The target is 50S ribosomal protein L29 from Bacteria candidate phyla, a component of the large ribosomal subunit.

Target sequence: MADGILSLQELERSRRQHIRELKLIERMTDEQFEIFKKNFSLGVCDPKIRRREAIEVLKSMILTNLSLQRQKETQSG

Starting nanobody: QVQLQESGGGLVEAGGSLRLSCLGSGLSGGLSYYGWFRQAPGKEREFVASIFTIVGITNYADSVKGRFTISRDNAKNTVYLQMSSLKPEDTAVYYCAGLNLLSRYVWGQGTQVTVSS

A model of the two together, with the target as the first chain:
Amino acid sequence: MADGILSLQELERSRRQHIRELKLIERMTDEQFEIFKKNFSLGVCDPKIRRREAIEVLKSMILTNLSLQRQKETQSG
Amino acid sequence: QVQLQESGGGLVEAGGSLRLSCLGSGLSGGLSYYGWFRQAPGKEREFVASIFTIVGITNYADSVKGRFTISRDNAKNTVYLQMSSLKPEDTAVYYCAGLNLLSRYVWGQGTQVTVSS
């Protein structure tokens, strides 16, 4: 199934958002994260997600995003 | 467009087992997250289980821990919920949900699970 429709612009915008979220979450206490996550995408999808897990997931999403961007740029180049 | 399709629901006796499937179509790079939720008549939808596909982190609601297992078949782009030791209180419509790399939500239509006593 084709899913290479994600544009470089969408990838960049999403990556910037995830980086901002990561920086914010890294500076929170676990208690602050419990309040924050009620309106945070991963927390809405998984209300049991812990702060340390959210950090790990965000880092992996950022790395995957960068990998996909490189693949698209290589194919364009 | 990404779509999720649940299947595997049905009628089962208490103590029985059932495996739900969530098939993704239009997916690429995967959904970063798949979750199962359920909603019984007159109750709010509740979280059941989740898997963050890249890192393999899983979480379960306390009410199903030890009885349900979420897993993913990478080759088939399918997420499963293996349900064992089913109880009448597990009766509900079960929904699959996902979150893509752009943090956009995708929901399935639901599949009915009915556990008879």

The site spans several target helices and a loop from Asp46 to Ile49. It mixes nonpolar residues, such as Leu42, Cys45, Val57 and Met61, with the charged Asp46, Lys48 and Glu53. Each variant is made from and compared with the best design so far, called the reference. All structures and effects come from computation, not from experiment.

## Variant 1: S50L

Binder Ser50 in CDR2 hydrogen-bonds to target Asp46. With leucine, the modelled interaction gets weaker. No reliable pose emerges, probably because leucine lacks the hydroxyl and puts nonpolar bulk against a charge.

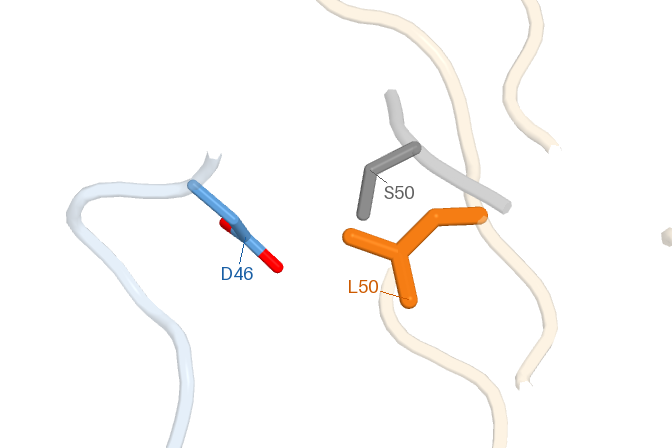
S50L beside target Asp46, with the old side chain gray, the new one orange and the target blue. Only one of the repeated predictions is pictured each time, with dashes for its possible hydrogen bonds; only those that persist from model to model count as bonds in the text.

## Variant 2: V55H

Binder Val55 in CDR2 grazes target Glu56, Val57 and Ser60. Histidine weakens the modelled interaction. The binder's placement becomes uncertain, which valine's faint contacts do not explain.

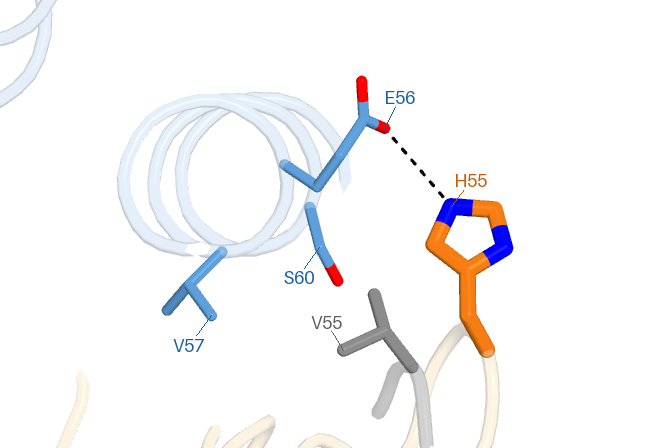
V55H with target Glu56, Val57 and Ser60.

## Variant 3: I54S

Binder Ile54 in CDR2 rests against target Ser60 and Thr64. The modelled interaction is about the same with serine, and the reference stays. Serine only brushes target Ser60, and binder Phe52 loses contact with target Asp46, suggesting that these contacts contribute little.

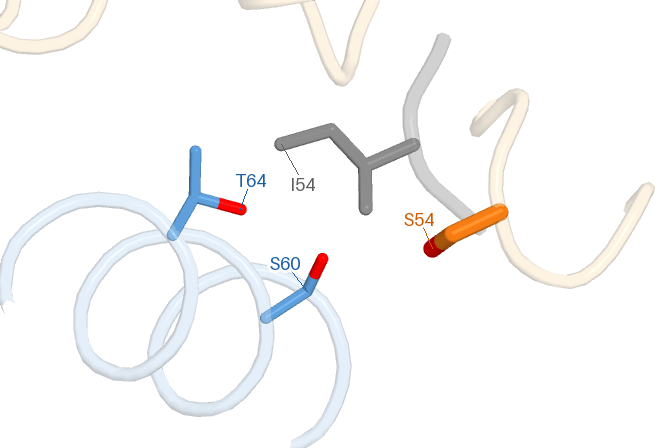
I54S with target Ser60 and Thr64.

## Variant 4: Y33H/Y105W

Binder Tyr33 in CDR1 lies against target Cys45 and hydrogen-bonds to its backbone. Binder Tyr105 in CDR3 touches target Val44 and Cys45 and bonds to the Ser41 backbone. The modelled interaction holds roughly level, and neither swap is kept.

The pose shifts, shedding some contacts elsewhere. His33 merely skims target Leu42, while Trp105 takes over the bond to the Cys45 backbone, perhaps compensating.

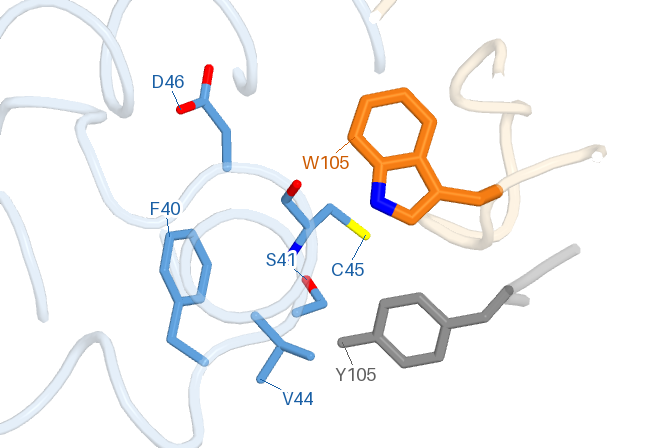
Y105W with target Phe40, Ser41, Val44, Cys45 and Asp46.

## Variant 5: N100D

Binder Asn100 in CDR3 scarcely reaches target Met61. With aspartate, the modelled interaction gets stronger, and this variant becomes the reference. The contact remains marginal and does not explain the gain; the added charge may influence electrostatics or loop shape.

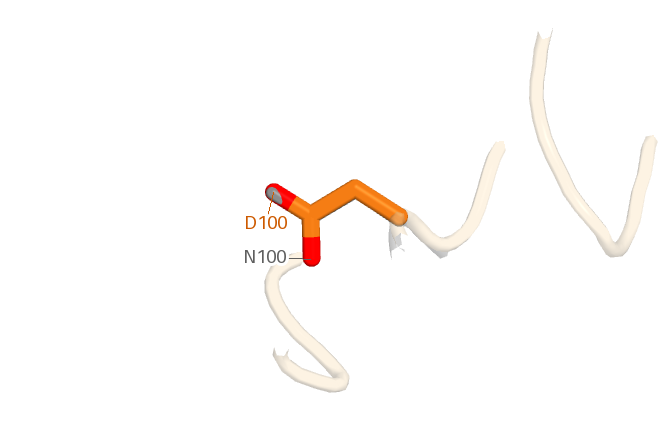
N100D, with no target residue close enough to draw.

## Variant 6: F52W

Binder Phe52 in CDR2 sits against target Asp46, Ile49 and Val57. Tryptophan strengthens the modelled interaction and joins N100D in the reference.

Trp52 keeps those contacts, reaches target Leu42 and Cys45, and hydrogen-bonds to Asp46. Its larger ring and NH group likely suit a nonpolar patch with an acidic edge. This appears to outweigh contacts lost by binder Ser32, Leu99 and Tyr105.

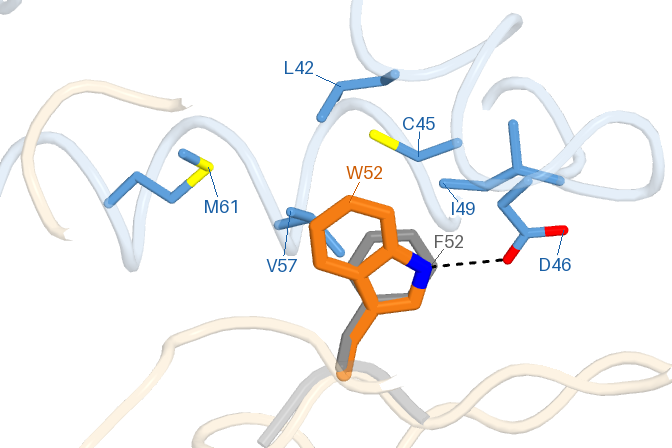
F52W with target Leu42, Cys45, Asp46, Ile49, Val57 and Met61.

## Variant 7: W52S/L101S

Binder Trp52 covers the patch around target Asp46, and Leu101 in CDR3 touches target Leu68. With serine at both, the modelled interaction gets much weaker. No dependable pose is found. Lost nonpolar surface is a likely cause, though neither swap is tested alone.

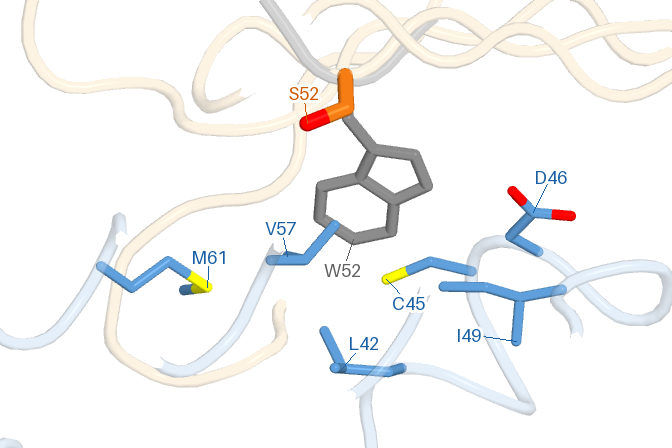
W52S laid onto the earlier pose, with target Leu42, Cys45, Asp46, Ile49, Val57 and Met61.

## Variant 8: S32W/V55K

Binder Ser32 in CDR1 now only grazes target Met61, while binder Val55 rests on target Glu56. The pair leaves the modelled interaction essentially unchanged and is not kept. Trp32 covers target Ser60, Met61 and Thr64, but binder Lys55 and Ile57 draw back from Glu56, so gains and losses may cancel.

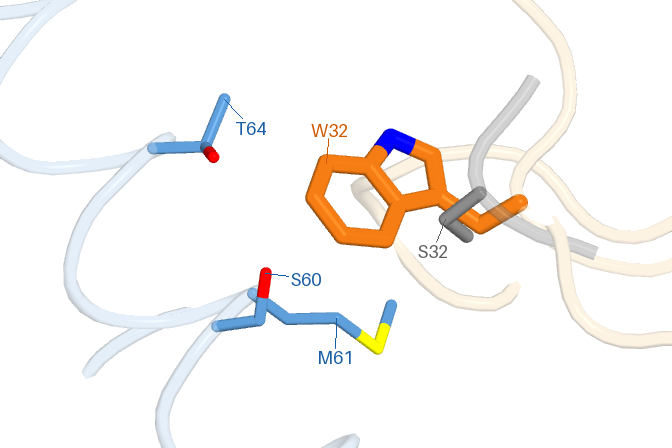
S32W with target Ser60, Met61 and Thr64.

## Variant 9: S50N/N59F

Binder Ser50 and Asn59 in CDR2 both hydrogen-bond to target Asp46; Asn59 also bonds to target Glu53 and touches Lys48. The modelled interaction weakens greatly. The binder cannot be placed with confidence, plausibly because phenylalanine cannot supply these bonds and asparagine has a different reach from serine.

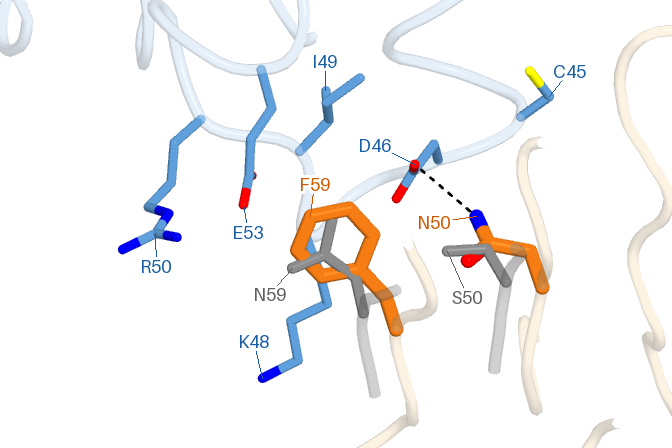
S50N/N59F with target residues including Asp46, Lys48 and Glu53.

## Variant 10: L99S

Binder Leu99 in CDR3 lies against target Cys45. Serine makes the modelled interaction much weaker. No convincing pose remains, suggesting that leucine completes a nonpolar enclosure around Cys45 that a small polar residue leaves open.

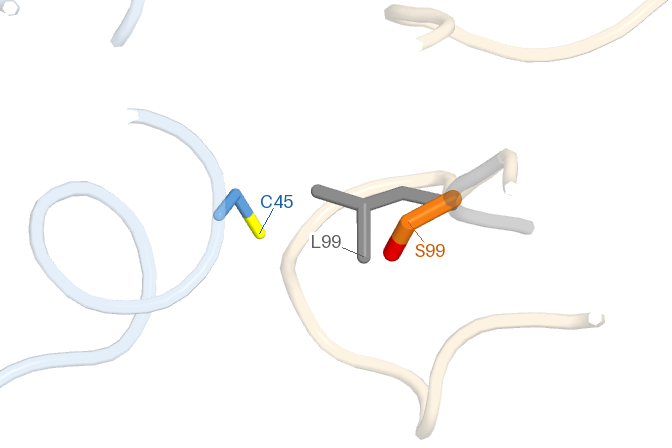
L99S laid onto the earlier pose, with target Cys45.

## Variant 11: Y33W/Y105R

Both binder tyrosines touch target Cys45, with Tyr33 bonded to its backbone. The modelled interaction gets weaker. Both new residues still touch Cys45, but Trp33 bonds to target Asp46 instead. Binder Asn59 loses its bond to Asp46 and Trp52 its contact with Cys45, so the larger ring may disturb its neighbours, although Arg105 could also contribute.

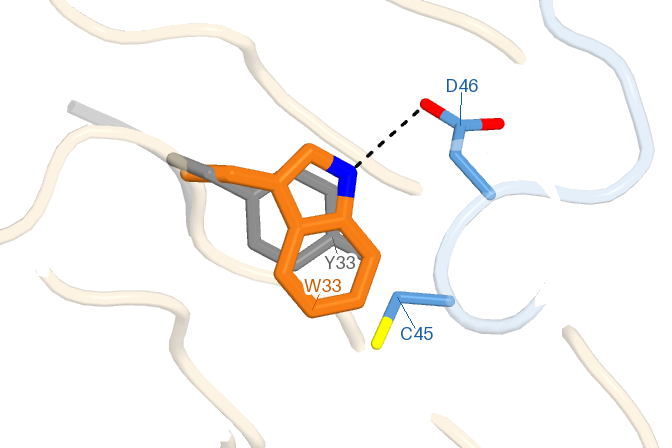
Y33W with target Cys45 and Asp46.

## Variant 12: Y33K

Binder Tyr33 offers target Cys45 both ring contact and a hydrogen bond. With lysine, the modelled interaction is far weaker. The bond to the backbone survives, but the packing goes. Binder Phe47 also leaves target Asp46, Pro47 and Lys48, while binder Val2 meets the target's N-terminal end. The bond alone seems insufficient to hold the arrangement.

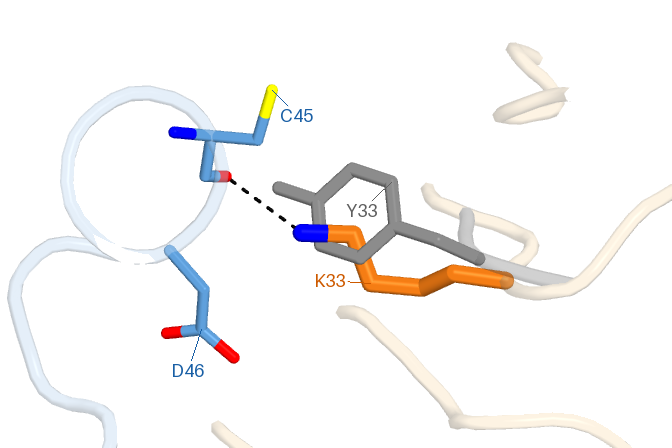
Y33K with target Cys45 and Asp46.

## Variant 13: S32V/L101I

Binder Ser32 brushes target Met61, and binder Leu101 touches target Leu68. The modelled interaction gets much stronger, and both swaps enter the reference.

Val32 now sits against target Met61, and Ile101 spans target Met61, Thr64, Asn65 and Leu68. These nonpolar side chains, both branched near the backbone, probably fit this helix face more closely. Their separate shares are unknown.

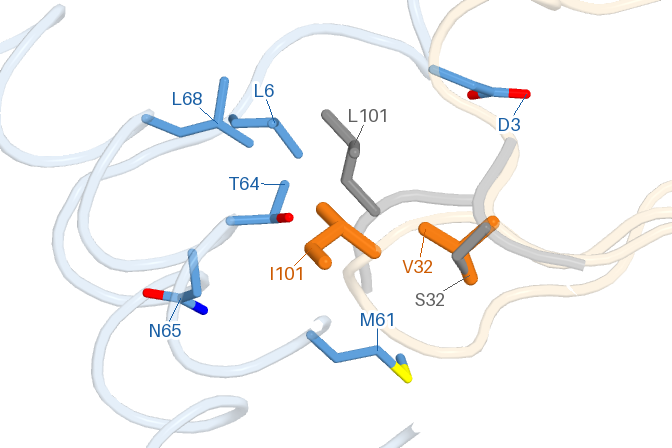
S32V/L101I with target residues including Met61, Thr64, Asn65 and Leu68.

## Variant 14: T53L

Binder Thr53 in CDR2 has no lasting contact with the target. Leucine leaves the modelled interaction about the same and is not kept. It also stays clear of the target, which likely explains the tolerance, although binder Tyr105 gains a bond to the target Cys45 backbone.

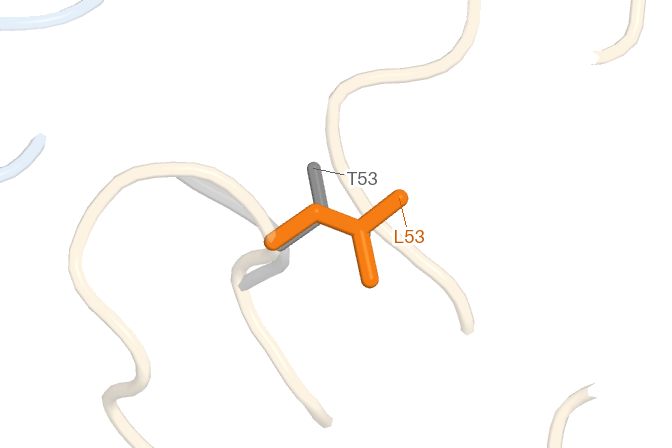
T53L, with no target residue close enough to draw.

## Variant 15: W52M/N59R

Binder Trp52 covers the patch around target Asp46, and binder Asn59 bonds to target Asp46 and Glu53. A much weaker modelled interaction follows the swaps.

Arg59 forms salt bridges with both acids, but Met52 touches only target Leu42 and Asp46, without a hydrogen bond. Binder Ser50 loses its bond to Asp46, and binder Phe47 leaves target Pro47 and Lys48. The new charge pairs apparently cannot repay these losses.

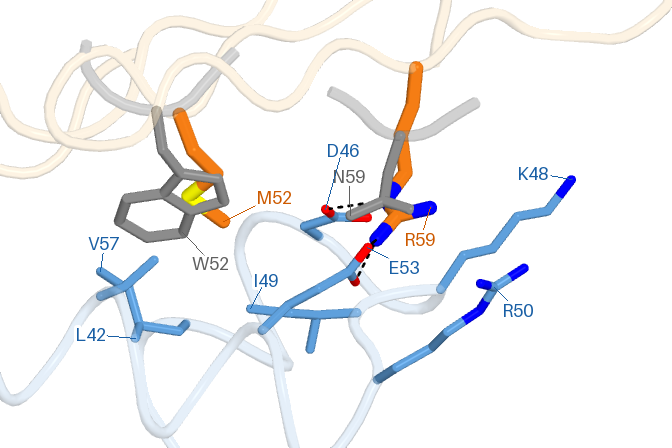
W52M/N59R with target residues including Leu42, Asp46, Lys48 and Glu53.

## Variant 16: S50V/L102K

Binder Ser50 bonds to target Asp46, while Leu102 in CDR3 lies against target Leu6, Glu10 and Leu11. The modelled interaction gets far weaker. No reliable pose results. Valine removes the hydroxyl and lysine brings charge near the target leucines, so either could be responsible.

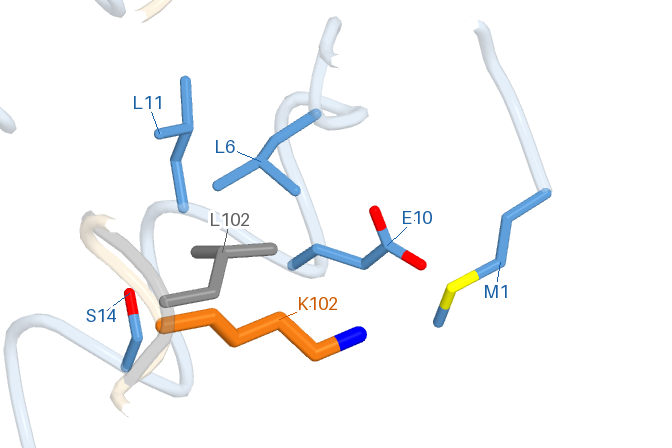
L102K with target Met1, Leu6, Glu10, Leu11 and Ser14.

## The resulting design

The best design is variant 13, carrying S32V/F52W/N100D/L101I. Its modelled interaction is much stronger than that of the start, and its interface is predicted with confidence.

Final sequence: QVQLQESGGGLVEAGGSLRLSCLGSGLSGGLVYYGWFRQAPGKEREFVASIWTIVGITNYADSVKGRFTISRDNAKNTVYLQMSSLKPEDTAVYYCAGLDILSRYVWGQGTQVTVSS

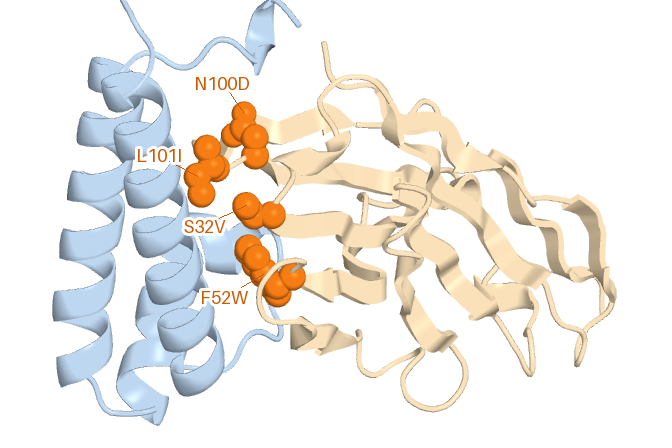
The final complex, with the target pale blue, the binder pale orange and side chains that differ from the start as orange spheres.

## What the predictions favor

Around target Cys45 and Asp46, the predictions favor nonpolar cover combined with well-placed hydrogen bonds. On the binder, this means tryptophan at 52, serine at 50, tyrosine at 33 and leucine at 99. Asn59 adds to the bonds, though it is only ever replaced in paired swaps. Framework Phe37, Phe47 and Asp62, the last in a salt bridge with target Lys48, make supporting contacts that are not directly tested.

Along the target helix from Met61 to Leu68, binder Val32 and Ile101 are favored as a pair, while binder Leu102 covers target Leu6 and Leu11. Aspartate is preferred to asparagine at binder position 100, for unclear reasons. Positions 53 and 54 tolerate the swaps tried.

The predictions argue against nonpolar or larger residues at binder position 50, lysine at 33, histidine at 55 and serine at 99, and against pairs of swaps that give up Trp52 or Asn59. Added bulk or salt bridges bring no predicted benefit when the existing bonds to target Asp46 are lost along the way.